The target is a Mut7-C RNAse domain-containing protein from a Thermoprotei archaeon. Its binding site combines valine-rich strands, a short helical stretch and loops bearing proline and tryptophan, with a few charged side chains among them.

Target sequence: MKEAKFIVDAMLGSLARWLRILGVDTLYPRDYSDEELIMLARREKRVIITRDKKLAEIARRQGIEVFLLDTCNIKQALLRVCRRYEIPLSIEPNRTRCPLCNEKLVVVKKPEELLTTWAPPVQADEYWVCPRCRHVYWRGKHFRTMLKVLDELKRFSKA

Starting minibinder sequence: NDEEFKKAKKLIKLYISRLKDLAKDKKKVEKEGFKTAIKSIILATNAQIAAKGMPPEQAKEVRKLIKELIKEIDRMYALLKELEAQ

Co-folded model of the target and the binder:
């Protein structure tokens, strides 16, 4: 089954970043009008995620799938979207997207020069690199914090 | 400390030189360009973090070298994009 793709409106940046971390293709255009969001969603066959009831009504009249959020709580929003679209609450290196720009990350082992020549401050066996925006991620304290959030969400979904 | 500063500087200069050398030859870019650029990004990130713990003068020198490394990474990406267009 083809995985759902999203476009989120300007007020949902944290949600977009989480969906990208979970490996979901998610656009977050900050300067688009409602009309531009709808046009992009149609062209790329994306689900619009929004709290704006007016946008949801207009987009649905034009045949666009909309997920309308009724909460400001980012954890609840993430849980509801992931449940609705069957998105696993797991971070997988081969699926994860850059939370900043949506580009698929490249997973590479630590270069040998960083093992033998210089002992760098990042203590990681592998790096997750965004080739577009040049951000680098790894399995460190921030990653463990994200795993705790995901574990919390999994417990709520079982209730 | 002075040893970390010297090692970081030496390694950054090495990768700047590698990227410049690769850029001279279209076949080398195609074969090694992407991999070397990715390694250079990892080096740049580690060097940025390391600079935060260095004395101001050393941090300034390292950051200057990091800026040069980033320029060469961007040049390599431009060359790789040209090869895809052919």

All structures and binding effects described here are inferred by computation, not measured.

The binder has 86 residues in three helices, and every residue numbered above 100 belongs to the target. At the start, helix 1 meets target E113 and W118, helix 2 runs across the strands and loops, and helix 3 reaches target P131 and R134. Each variant is made from, and compared with, the best design so far, called the parent sequence.

## Variant 1

What happens when T45W+A47Y+Y77L adds aromatic rings to helix 2 and removes one from helix 3?

The combination is predicted to be severely damaging. In the parent sequence, T45 rests on target V136, A47 grazes W118, and Y77 hydrogen-bonds to the P131 backbone. The variant cannot be placed reliably on the target, so crowding by the new rings and loss of the tyrosine's bond remain only possible causes.

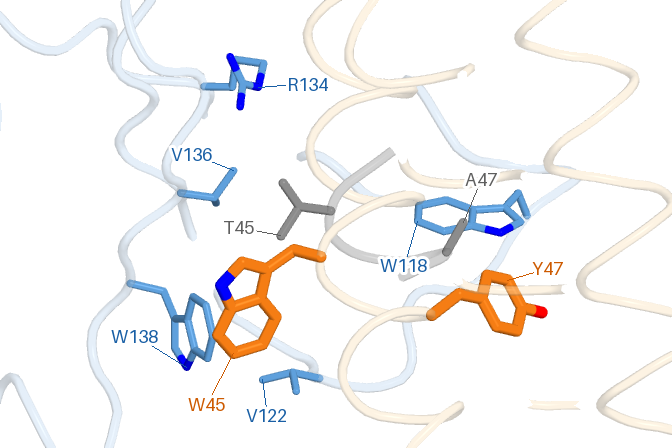
T45W+A47Y near target W118, V136 and W138, with old side chains in gray, new ones in orange and target residues in blue. In every panel, a dashed line is a polar contact in that particular model; the discussion ignores those that don't recur across predictions.

## Variant 2

How does V29L+N46M affect the binder?

Predicted affinity rises, and both substitutions enter the parent sequence. Binder N46 hydrogen-bonds to target Y127 and the V122 backbone. Methionine gives up those bonds and nestles among W118, P120, V122, Y127 and W138, largely nonpolar surroundings that plausibly suit it. Position 29 has no lasting target contact before or after, making N46M the likelier contributor, though it is not tested alone.

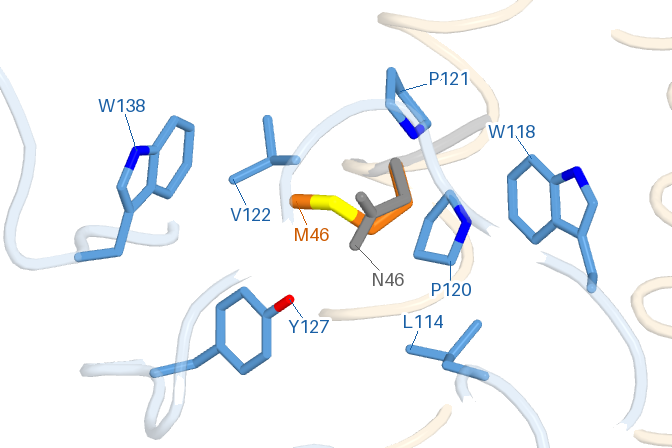
N46M among target W118, P120, V122, Y127 and W138.

## Variant 3

What follows from pairing a larger side chain with a smaller one in A47Y+D74G?

Predicted affinity falls steeply, and no dependable binding arrangement emerges. Glycine cannot keep the salt bridge from binder D74 to target R134 and may destabilize helix 3. A47Y also appears in variant 1, which suggests that there is little room for a ring beside target W118.

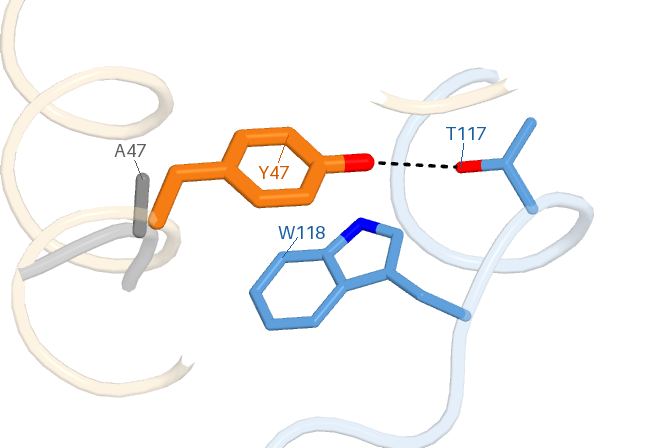
A47Y beside target T117 and W118.

## Variant 4

How does K7T+F34L+Y77D, with a substitution in each helix, fare?

It is predicted to be very harmful. Binder T7 touches target T117 as well as W118, but L34 loses the phenylalanine's contact with V106. D77 trades the tyrosine's packing and hydrogen bond at P131 for a salt bridge to R134, and binder E4 loses its bond to W118. The new charge pair apparently cannot make up for these losses.

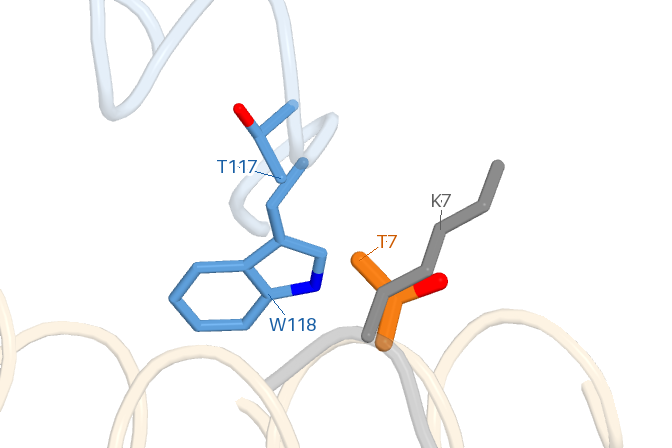
K7T next to target T117 and W118.

## Variant 5

What is the effect of N1G+A37Q+K39L?

The set is predicted to be advantageous and is carried forward. Where alanine has no stable contact, binder Q37 reaches the backbone of target P131 and forms a hydrogen bond. L39 keeps the lysine's contact with P111 while offering that nonpolar ring an uncharged partner. Binder I41 also gains contact with P131, and I73 with R134. Position 1 stays off the target, so the helix 2 substitutions probably matter more.

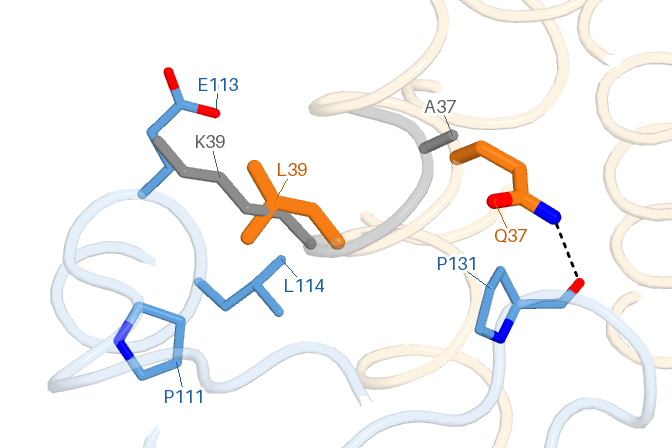
K39L+A37Q with target P111, E113, L114 and P131.

## Variant 6

Does I41Q+D74Y shift predicted affinity, and if so, which way?

Predicted affinity falls. Binder Q41 still meets target V129 and R134 but lacks the isoleucine's contact with P131. Y74 replaces the salt bridge to R134 with a hydrogen bond. Either a polar amide on a nonpolar patch or the missing charge pair could be responsible.

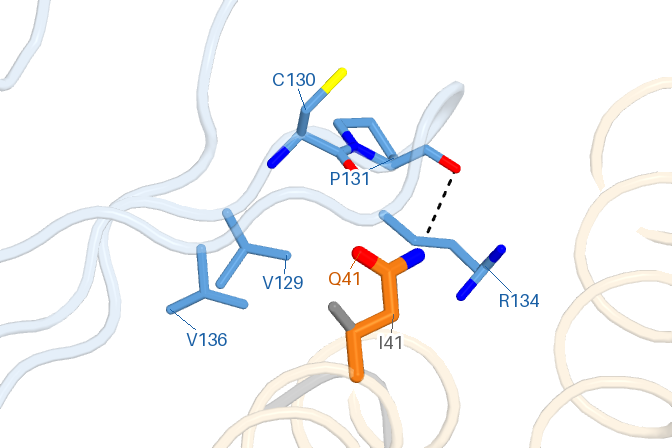
I41Q facing target V129, P131 and R134.

## Variant 7

What happens when R18L+D74A removes two charges?

The pair is predicted to be tolerated, with no clear gain, so the parent sequence stays. The salt bridges from binder R18 to target E113 and from binder D74 to target R134 both disappear, while binder K35 pairs with E113, perhaps compensating. The D74 bridge thus looks dispensable, which shifts suspicion in variant 6 toward I41Q or the tyrosine's bulk.

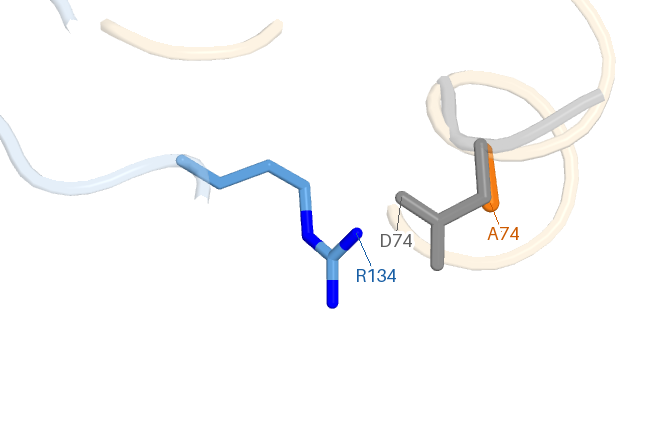
D74A opposite target R134.

## Variant 8

How does the binder respond to I42M+A47K?

The change is predicted to be highly damaging, and the variant's position on the target becomes uncertain. In the parent sequence, I42 sits among target V108, L114, Y127 and V129, where methionine may fit differently. Lysine brings length and charge beside W118. As in variants 1 and 3, enlarging binder A47 is a plausible but unproven cause.

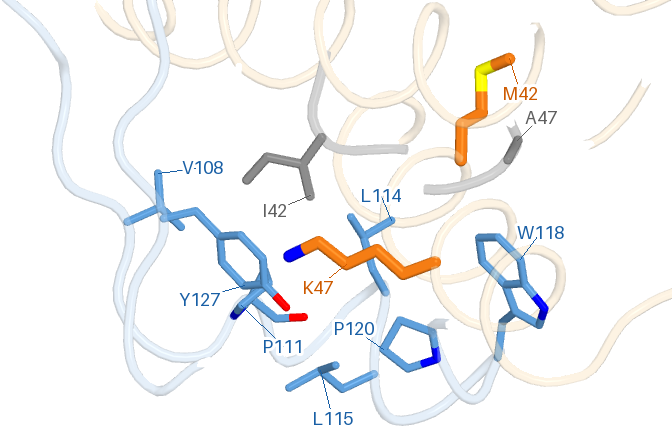
I42M+A47K, overlaid on the parent's pose, near target V108, L114, W118 and Y127.

## Variant 9

What comes of E4I+F34L+I41M, in which every new side chain is nonpolar?

This variant is predicted to be harmful. Binder I4 cannot make the glutamate's hydrogen bond to target W118, and L34 again falls short of V106. M41 retains the isoleucine's partners and adds C130. The losses at positions 4 and 34 offer the simplest explanation, although a flexible methionine may carry its own cost.

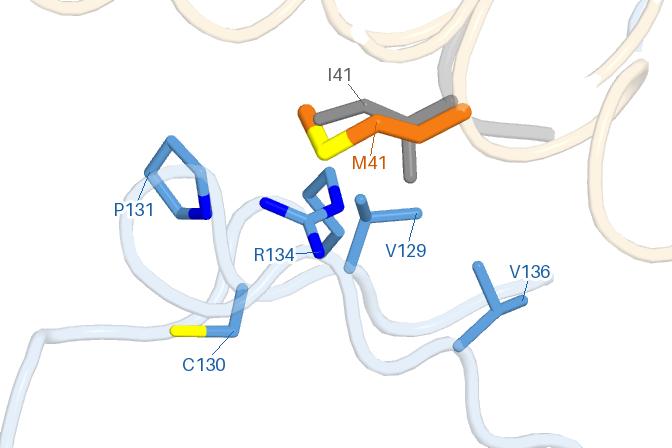
I41M against target V129, C130, P131 and R134.

## Variant 10

Where does F34N+I42E+L43I, confined to helix 2, leave the design?

Its predicted affinity falls. Binder N34 loses target V106, E42 keeps L114 and Y127 but loses V108 and V129, and I43 keeps L114 but loses W118. Each substitution thins the nonpolar interface, and shielding a glutamate from water probably adds a penalty.

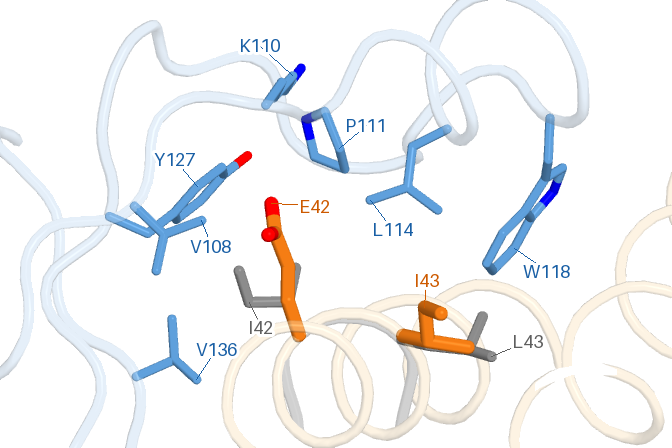
I42E+L43I near target V108, L114, W118 and Y127.

## Variant 11

What do the aromatic rings of L39F+I41Y bring?

Together they are predicted to be damaging. Binder F39 adds target L114 to its P111 contact, and Y41 keeps V129, P131 and R134, so their own contacts do not explain the decline. Elsewhere, binder Q37 loses its hydrogen bond to P131, M46 leaves P121 and I70 leaves R134. The rings may be displacing their neighbors.

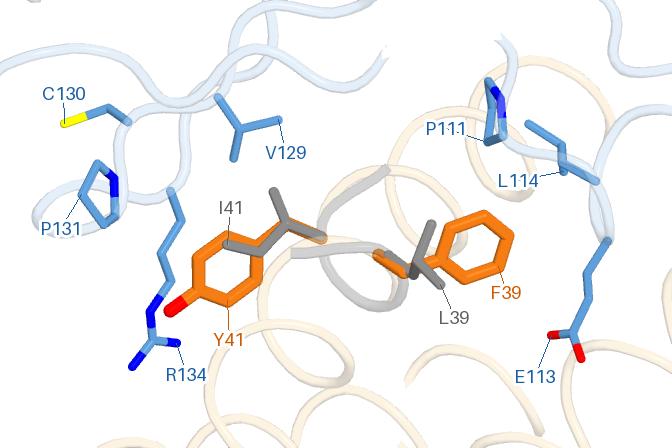
I41Y+L39F with target P111, L114, V129, P131 and R134.

## Variant 12

How does K7Q+M46Y+Y77E compare with the parent sequence?

Predicted affinity falls sharply. Binder Q7 settles against target W118, and Y46 gains L114 and a hydrogen bond to Y127 while losing P121 and V122. E77 only brushes P131 and R132, against which the tyrosine lies. Binder Y15 and R18 also lose their bonds to E113, and Q37 its bond to P131. As in variant 4, an acid at position 77 accompanies a large decline, though the ring at 46 may share the blame.

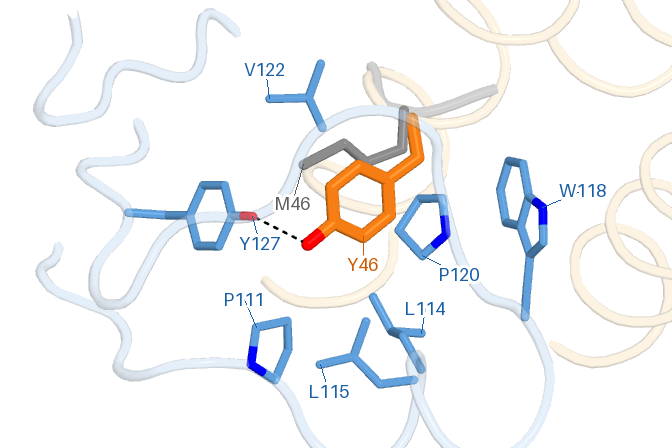
M46Y among target L114, W118, P120, V122 and Y127.

## Variant 13

What results from F34Y+I41M+I73F?

The trio is predicted to be strongly harmful. Binder Y34 only skims target V106, M41 loses P131 this time, and F73 meets R134 just as isoleucine does. These modest differences do not fully account for so large a drop. Still, every replacement tried for F34 weakens its V106 contact, suggesting that phenylalanine fits there especially well.

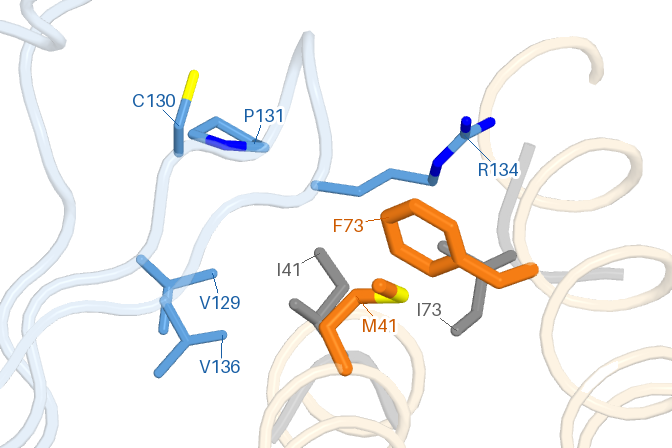
I41M+I73F near target V129, P131 and R134.

## Variant 14

What happens when K7L+T45Y+A50F adds hydrophobic surface?

The change is predicted to be harmless but brings no clear benefit, and it is not kept. Binder L7 leans on target T117, Y45 reaches W138 as well as V136, and F50 holds W118 but loses P121. Binder L11 meanwhile loses L114 and W118, so gains and losses may cancel. Position 45 evidently can house a ring, which strengthens the case against A47Y in variant 1.

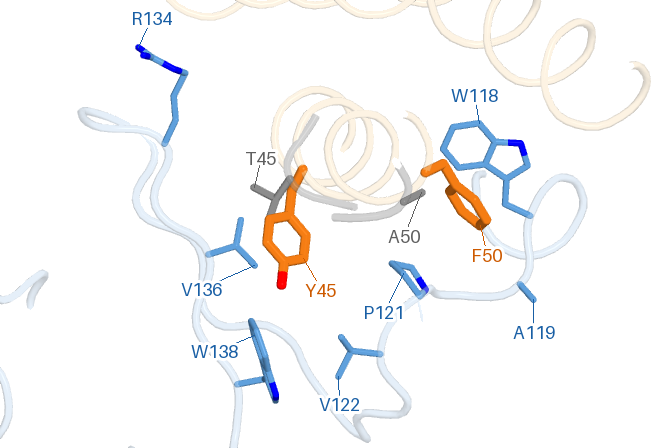
T45Y+A50F beside target W118, P121, V136 and W138.

## Variant 15

How does E4D+M46S+A50L, shortening two side chains and lengthening another, turn out?

Predicted affinity is essentially unchanged, and the parent sequence stands. Binder D4 loses the hydrogen bond to target W118. S46 retains W118, P120 and P121 but no longer reaches V122 or Y127, while L50 keeps the alanine's partners, W118 and P121. The larger leucine may offset the smaller serine, and in this setting methionine does not appear essential.

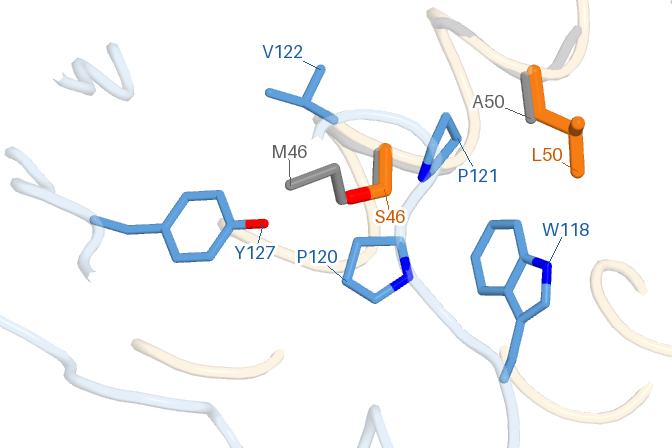
M46S+A50L with target W118, P120, P121, V122 and Y127.

## Variant 16

What do the polar side chains of A8D+A50Q+P55K do?

They are predicted to be helpful, and all three are kept. Binder D8 replaces the alanine's packing against target W118 with a hydrogen bond, chemistry that suits tryptophan's ring NH. Q50 stays on P121 but leaves W118, and binder K35 and L39 gain contacts with E113. Loop position 55 has no persistent target contact as either residue. The new bond may contribute, but the three effects cannot be separated.

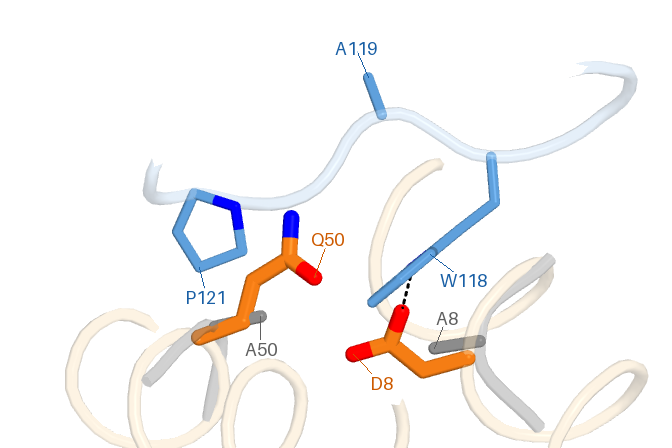
A50Q+A8D around target W118, A119 and P121.

## The resulting design

Variant 16 is the best design overall, with predicted affinity far above that of the start. It carries N1G+A8D+V29L+A37Q+K39L+N46M+A50Q+P55K, and its interface is modelled with confidence.

Final sequence: GDEEFKKDKKLIKLYISRLKDLAKDKKKLEKEGFKTQILSIILATMAQIQAKGMKPEQAKEVRKLIKELIKEIDRMYALLKELEAQ

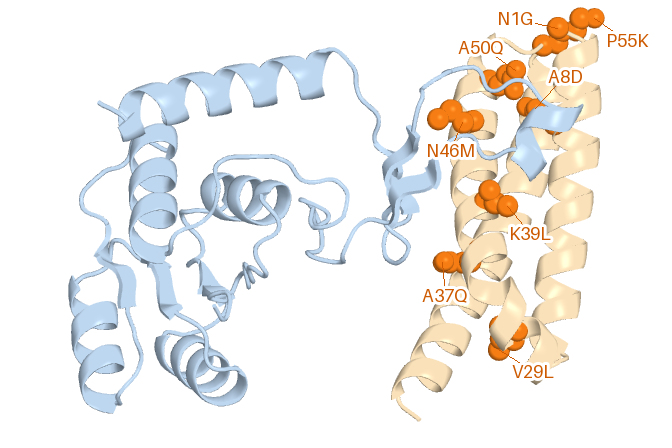
The whole final complex, with the target in pale blue, the binder in pale orange and side chains that differ from the start as orange spheres.

## What this target wants

The predictions favor a nonpolar face on binder helix 2. F34 covers target V106, while I38, I41 and I42 gather around V129, and L39 and L43 meet L114. M46 fills the space between target W118 and Y127, although serine is tolerated there alongside A50L. On helix 3, they favor tyrosine at 77, lying against target P131 and R132.

Around this core, the favored design uses polar side chains: binder D8 bonds to target W118, Q37 to the P131 backbone, R18 and K35 to E113, and Y77 and K81 to E103. The R18 and D74 salt bridges appear replaceable, and binder positions 45 and 50 accept varied sizes.

The predictions argue against enlarging binder A47, replacing F34 or Y77, and exchanging the isoleucines at 41 and 42, even for methionine. Because every variant combines substitutions, these preferences rest on recurring patterns rather than isolated effects.